Mutating a minibinder against EntI

The target was the bacterial protein EntI: MEQFQGSAKMKKNAKQIVHELYNDISISKDPKYSDILEVLQKVYLKLEKQKYELDPSPLINRLVNYLYFTAYTNKIRFTEYQEELIRNLSEIGRTAGINGLYRADYGDKSQF

The starting binder had this sequence: NLLKNRPGYTFIDEFFPAFFANFQMSIKETKINLKEAKKAAKKGGKKAKKEVKRLEKKLKRSLKLEEKLKEYQRELQ

The two are predicted to dock like this:
């Protein structure tokens, strides 16, 4: 009988998606993505260091808001595959961030 | 939805209206906090005067970013 711990499974999924998004975006070597890649790396490292049962959803919610903000304000386009990855991160971030009221740091890398 | 059929319309574009509304609410919250900080600064508090300057800088940046979001909104139309 298979038993899933929600936070641990979510964290494993979040780490995989962040890692893949980083790798895919980095292929272009386009400097317009450099801030995004830095944030993705920071988030990955935080996911690695979090205690086993800590819920990743608040961190992922802030990441997704950063990605949206950067795309809108800097007119950055993602590929269809990259957008699929961001959508999957959005679903993880929504699990714990029901009100989404953390707005003080839009576009600020220091929150990571 | 006619916007869904435009070239270049994406999943991220679908979420723009909700994101923009949340960003505008953040601006309203900053304006409220600035009013509170200005009231405290009138009493001569050094901390409150520094907070006023911090919030004024944050508001100025947020308004510039709001203009970029409005440009994005017009391009979606």

All structures here were computed rather than measured, so every effect on binding should be read as a prediction.

Benchmarked against the starting binder, which was the first parent sequence, the D13N/M25W mutant ranked lower for predicted binding. Binder Asp13 had formed a salt bridge with target Arg77, while Met25 had no steady partner. Neutral asparagine cannot keep a salt bridge, a plausible cost, but the mutant could not be placed reliably on EntI.

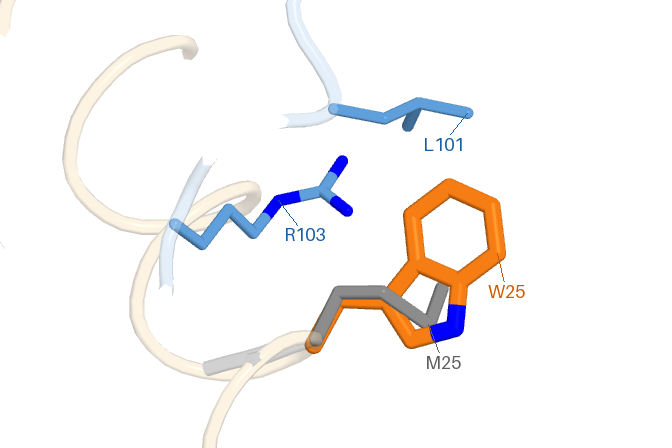
M25W, overlaid on the parent's pose near target Leu101 and Arg103, with the old side chain gray, the new one orange and target residues blue. Here and below, any dashes link polar atoms that lie close in one sampled model; the description keeps to bonds found in a majority of the models.

With I12N and E71W, binding would probably be compromised. Binder Ile12, on the first helix, had nestled among target Tyr68, Tyr72, Phe78 and Glu83, whereas Glu71, on the second, only grazed target Lys75. No dependable complex emerged, but a small polar amide seemed a poor match for that largely aromatic pocket.

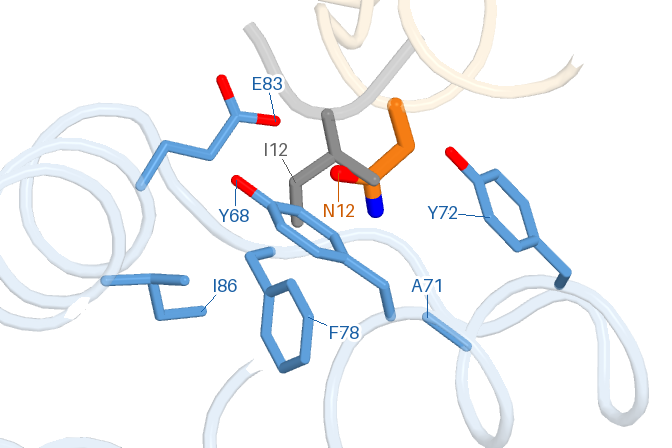
I12N among target Tyr68, Tyr72, Phe78 and Glu83.

In the F16Y/K68L mutant, the modelled interaction was weakened. Binder Phe16 had rested against target Tyr72 and shared a backbone hydrogen bond with it, and binder Lys68 had touched target Thr73. The new contacts were uncertain. Burying a hydroxyl without a partner is costly, though either mutation could have been responsible.

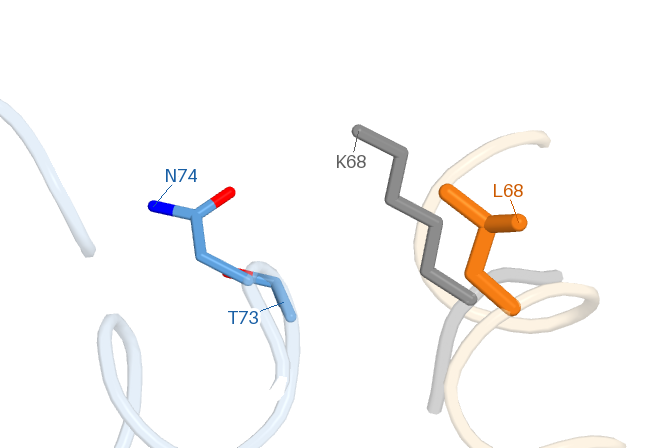
K68L, overlaid on the parent's pose beside target Thr73 and Asn74.

The prediction for I12W/L65Y/L69M was that binding went down. Binder Leu65 had leaned on target Phe69, and binder Leu69 on target Tyr72 and Thr73. Large rings at position 65 and in the pocket occupied by binder Ile12 may have crowded the interface, but there was no trustworthy structure to check.

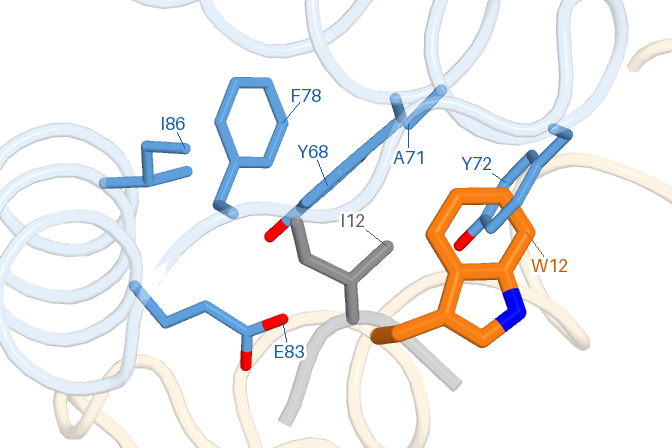
I12W, overlaid on the parent's pose among target Tyr68, Tyr72 and Phe78.

The bottom line on I12L/E29F was essentially unchanged predicted binding. Binder Leu12 still met target Tyr68 and Tyr72 but traded Phe78 and Glu83 for Ala71, and binder Phe29 newly reached target Leu101 and Tyr102. Elsewhere, binder Arg61 lost its hydrogen bond to the backbone of target Tyr106. Gains and losses may have cancelled, and the starting binder remained the parent sequence.

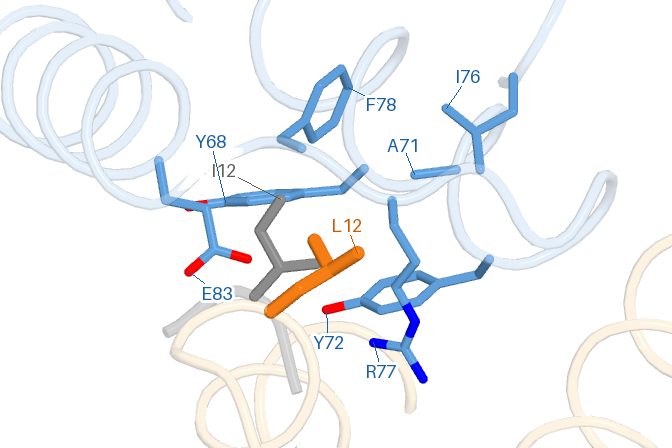
I12L among target Tyr68, Ala71, Tyr72 and Phe78.

Set against the parent sequence, the I12M/N33D mutant ranked higher for predicted binding. Binder Met12, flexible and hydrophobic, lay against target Tyr68, Ala71 and Tyr72. Binder Asn33 had lacked a steady contact, but Asp33 formed a salt bridge with target Arg103. Because methionine touched the same residues as leucine had, the charge pair was a tempting explanation, although neither mutation was tested alone. Both were carried forward.

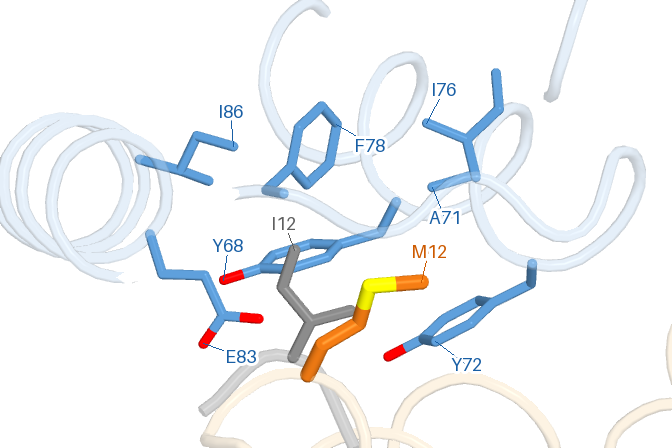
I12M among target Tyr68, Ala71, Tyr72 and Phe78.

If F15Y, F16I and L65A were made, binding would probably be severely compromised. Binder Phe15, Phe16 and Leu65 had covered target Tyr68, Tyr72 and Phe69, respectively. The mutant found no convincing placement. Adding a hydroxyl, removing a ring and shortening a side chain may together have disturbed too much of the packing on this aromatic surface.

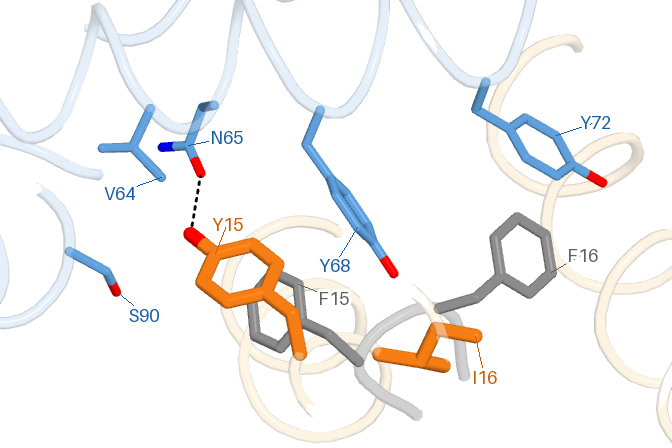
F15Y and F16I near target Asn65, Tyr68 and Tyr72.

In the M12R/D13W/L65M mutant, the computed interaction was weaker. These mutations put a charge at the binder's pocket position, removed the acid that had paired with target Arg77, and altered the side chain beside target Phe69. The geometry was unresolved, but as with D13N, losing the salt bridge may have contributed.

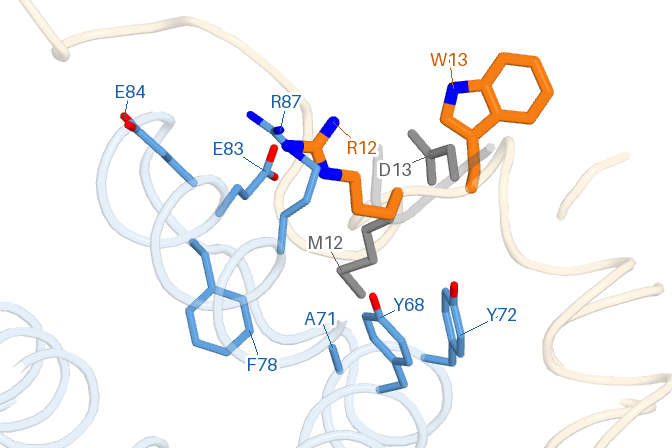
M12R and D13W near target Tyr68, Tyr72, Glu83 and Arg87.

The call for L65D was that predicted binding went up. Binder Asp65 lay against target Phe69, as leucine had. The backbone of binder Met12 gained a hydrogen bond to target Glu83, while binder Arg61 and Leu69 lost their contacts with target Tyr106 and Phe69, respectively. The gain belonged to this single mutation, yet the contacts did not readily explain it, since aspartate is an unusual partner for a phenyl ring. L65D joined the parent sequence.

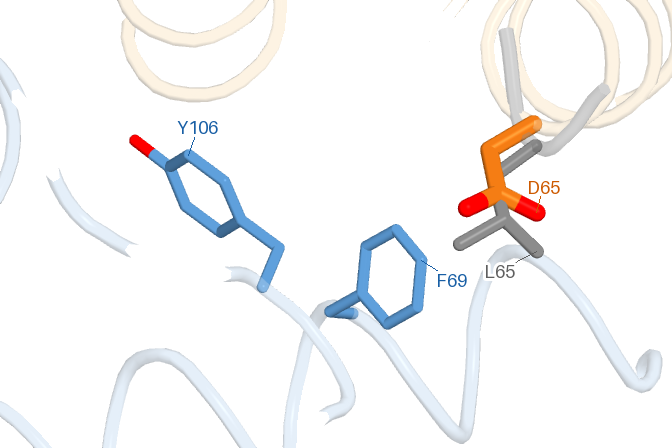
L65D beside target Phe69 and Tyr106.

For F16Y/F23L, the upshot was much poorer predicted binding. Binder Phe23 had sat against target Phe69 and Tyr106, and binder Phe16 against target Tyr72. No reliable arrangement was found for the mutant. Leucine offers less flat surface to neighbouring rings, which may have mattered, but F16Y had also appeared in an earlier weaker mutant.

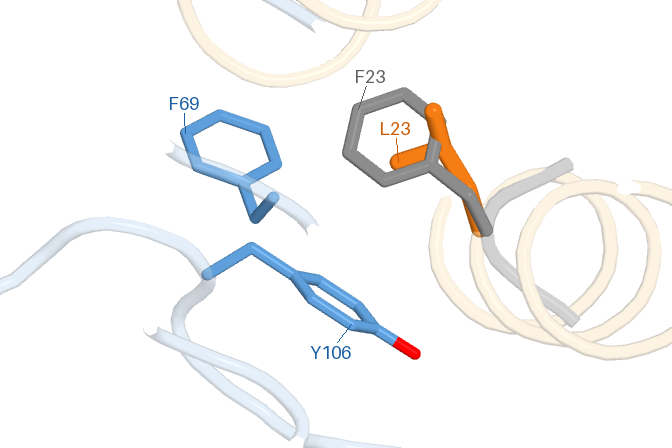
F23L, overlaid on the parent's pose beside target Phe69 and Tyr106.

Compared with the parent sequence, the M12R/F19V mutant ranked about equally for predicted binding. Binder Arg12 kept contact with target Tyr68 and Tyr72, perhaps through its long hydrocarbon stem, but approached the like charge of target Arg77. At binder position 19, valine retained target Phe69 and Tyr72 while losing Tyr68 and Tyr106. A new salt bridge between binder Glu14 and target Arg87 may have compensated. Neither mutation was kept.

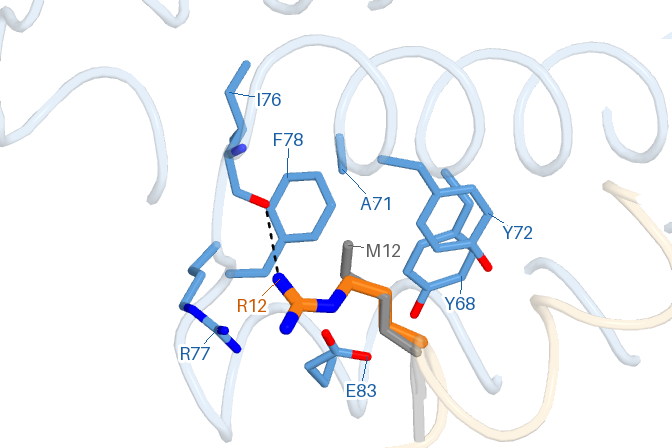
M12R near target Tyr68, Tyr72, Arg77 and Glu83.

With F19H and F23I, binding would be expected to suffer badly. Binder Phe19 had spanned target Tyr68, Phe69, Tyr72 and Tyr106, sharing that patch with binder Phe23. Histidine is more polar and isoleucine has no ring, so the pair probably matched this surface poorly, although the modelled complex was too uncertain to show how.

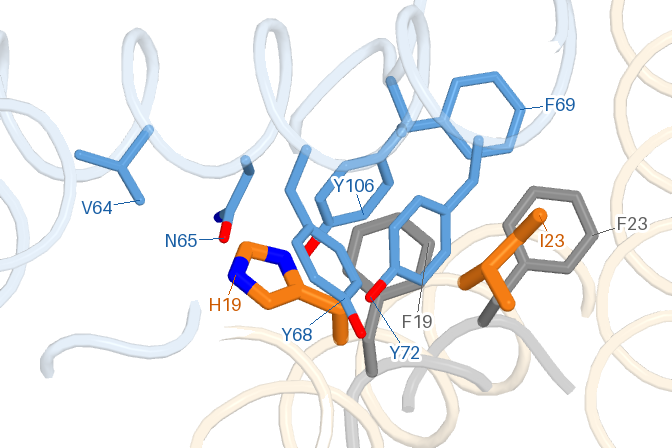
F19H and F23I facing target Tyr68, Phe69, Tyr72 and Tyr106.

In the F23N/E29Y/D33Y mutant, the predicted interaction was greatly weakened. Binder Glu29 and Asp33 had both formed salt bridges with target Arg103, and tyrosines could sustain neither. Asparagine also replaced the binder's ring beside target Phe69 and Tyr106. Without a credible structure, the effects of lost charge and lost packing could only be inferred.

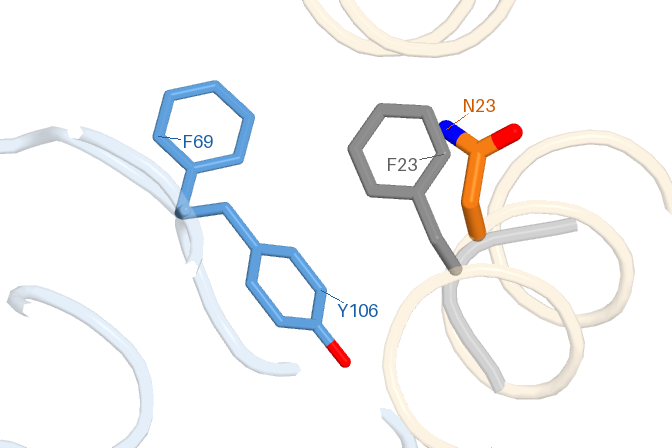
F23N, overlaid on the parent's pose beside target Phe69 and Tyr106.

The verdict on F23W/E29Y was that computed binding rose. Binder Trp23 kept target Phe69 and Tyr106 as partners while offering a broader ring system. Binder Tyr29 gave up the salt bridge and instead lay along target Tyr102 and Arg103. Leucine, isoleucine and asparagine at position 23 had all accompanied large losses, suggesting a preference for aromatic surface, though none was isolated. Both mutations entered the parent sequence.

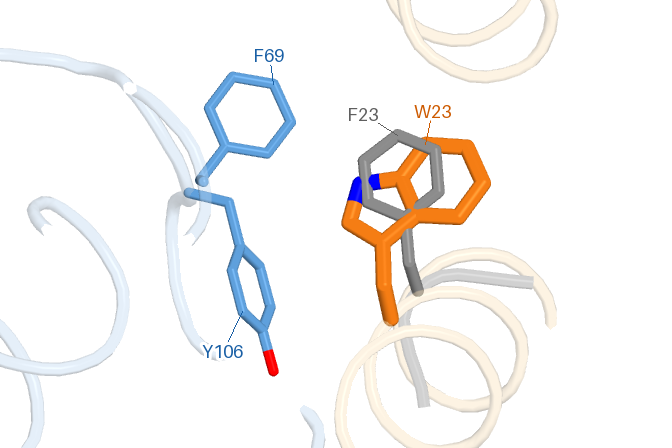
F23W beside target Phe69 and Tyr106.

The bottom line on D65W/K68H/E75Q was far poorer predicted binding. On the binder's second helix, Trp65 spread over target Phe69, Tyr72 and Thr73, His68 met target Tyr72 instead of Thr73, and Gln75 lost the salt bridge to target Lys75. The binder shifted, and its loop residues Gly8 and Thr10 lost hydrogen bonds to target Arg77. The bulky tryptophan may have forced that movement, a reminder that a side chain can touch more while the whole binder fits less well.

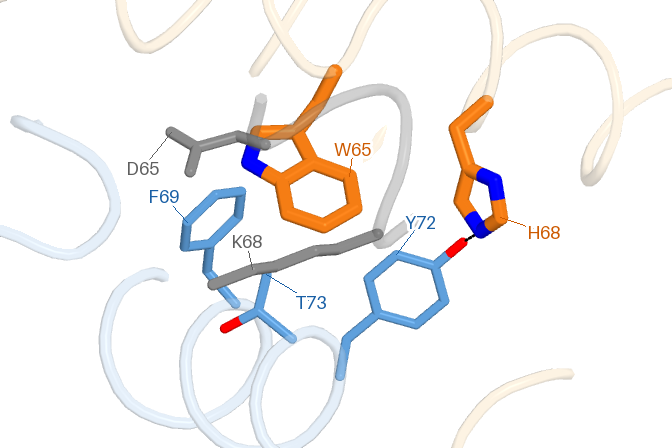
D65W and K68H near target Phe69, Tyr72 and Thr73.

Benchmarked against the parent sequence, the D33E mutant ranked about the same for modelled binding. Binder Asp33 had formed a salt bridge with target Arg103, whereas the longer glutamate only brushed it. This suggested that the precise bridge was dispensable here, at least while a negative charge remained nearby. Asp33 was retained.

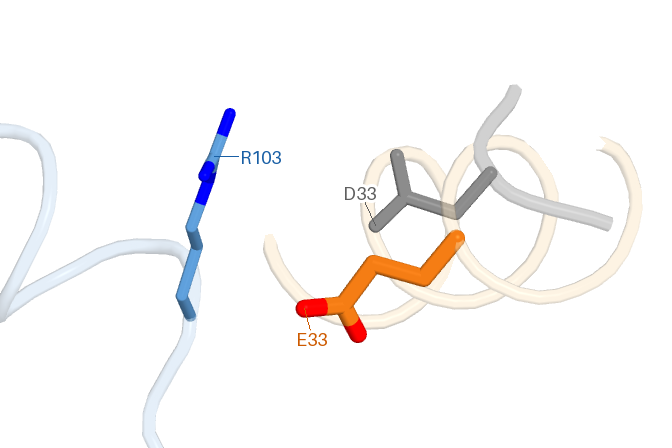
D33E beside target Arg103.

If F15M, N22Q and Y29E were made, binding would probably be improved. Binder Met15 preserved the contact with target Tyr68. Binder Asn22 had touched target Leu101, while the longer Gln22 hydrogen-bonded to target Tyr106, and the restored Glu29 rested on target Tyr102. Binder Phe11 also gained packing against target Tyr68, Glu83 and Ile86, although binder Gly8 and Thr10 lost hydrogen bonds. The new bond and packing may have outweighed those losses, and Tyr29 appeared unnecessary. All three mutations were carried forward.

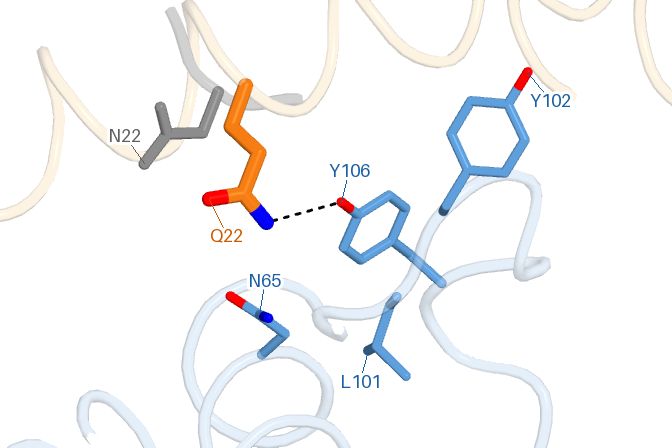
N22Q near target Asn65, Leu101, Tyr102 and Tyr106.

In the M12Y/Y72Q mutant, the computed interaction was much weaker. Binder Met12 had contacted target Tyr68, Tyr72, Phe78 and Glu83, but tyrosine there reached only target Tyr72. Binder Gln72 still touched that same target residue and added a backbone hydrogen bond. The binder moved, and its Phe11 and Phe16 lost backbone hydrogen bonds to the target. As with I12W, a rigid ring may have fitted the pocket badly, though both came with other mutations.

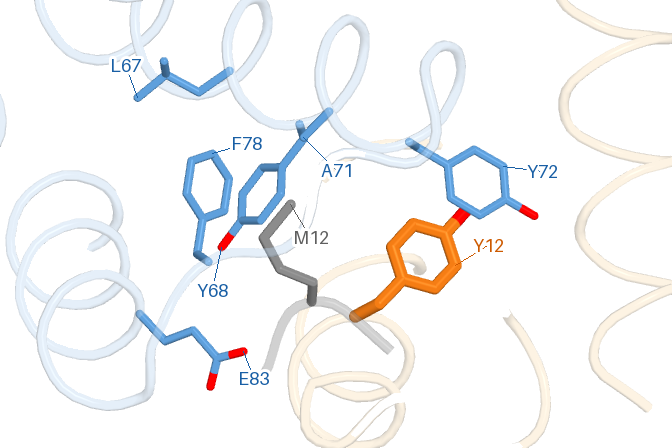
M12Y near target Tyr68, Tyr72, Phe78 and Glu83.

The call for F19Q/D65L was that predicted binding fell sharply. Binder Gln19 hydrogen-bonded to target Asn65 and kept target Tyr68 and Tyr72, but lost Phe69 and Tyr106. Binder Leu65 touched target Thr73 rather than Phe69. A hydrogen bond probably could not repay the lost hydrophobic packing, and reversing the favorable L65D may have added to the cost. The parent sequence stood.

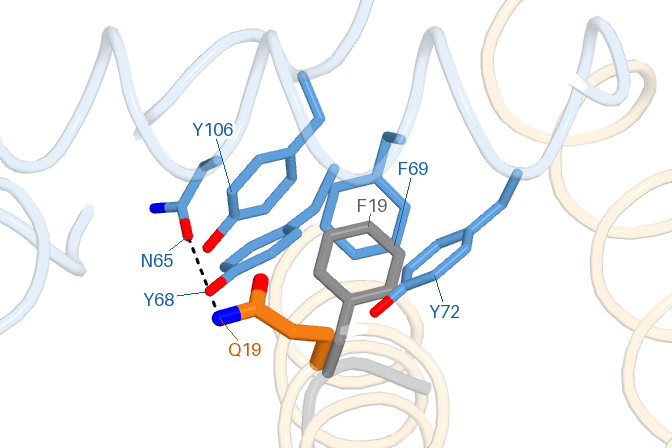
F19Q among target Asn65, Tyr68, Phe69, Tyr72 and Tyr106.

The best design overall carried I12M, F15M, N22Q, F23W, N33D and L65D. It ranked far above the start for predicted binding, and its interface was modelled with confidence.

Its sequence was: NLLKNRPGYTFMDEMFPAFFAQWQMSIKETKIDLKEAKKAAKKGGKKAKKEVKRLEKKLKRSLKDEEKLKEYQRELQ

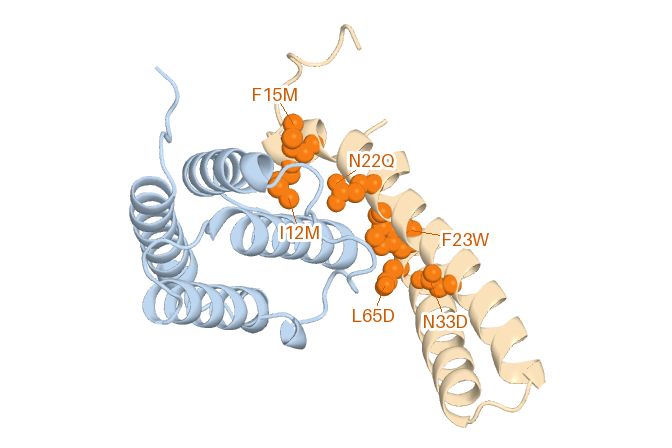
The final complex, with the target pale blue, the binder pale orange and the side chains that differ from the start as orange spheres.

Taken together, the predictions favored a binder whose first helix laid hydrophobic side chains across target Tyr68, Phe69, Tyr72 and Tyr106, with binder positions 11, 12, 15, 16, 19 and 23 carrying that core. They favored keeping phenylalanine at 16 and 19, alongside the never-mutated Phe11, with flexible methionine at 12 and 15 and a large aromatic at 23. Leucine or arginine at 12 and valine at 19 were tolerated in particular combinations.

Around the core, the favored binder was more polar: Gln22 hydrogen-bonded to target Tyr106, an acid at 33 faced target Arg103, and Glu71 and Glu75 paired with target Lys75. On the second helix, aspartate was preferred to leucine at 65, while Lys68, Leu69 and the binder's own Tyr72 covered target Tyr72 and Thr73.

The predictions argued against asparagine or large rings at binder position 12, replacing Phe16, polar side chains at 19, nonaromatic ones at 23, bulky rings at 65, and removing the acids at 13 or 75. Because most mutations came in groups, these preferences were inferences from combinations, and only the predicted benefit of Asp65 was isolated.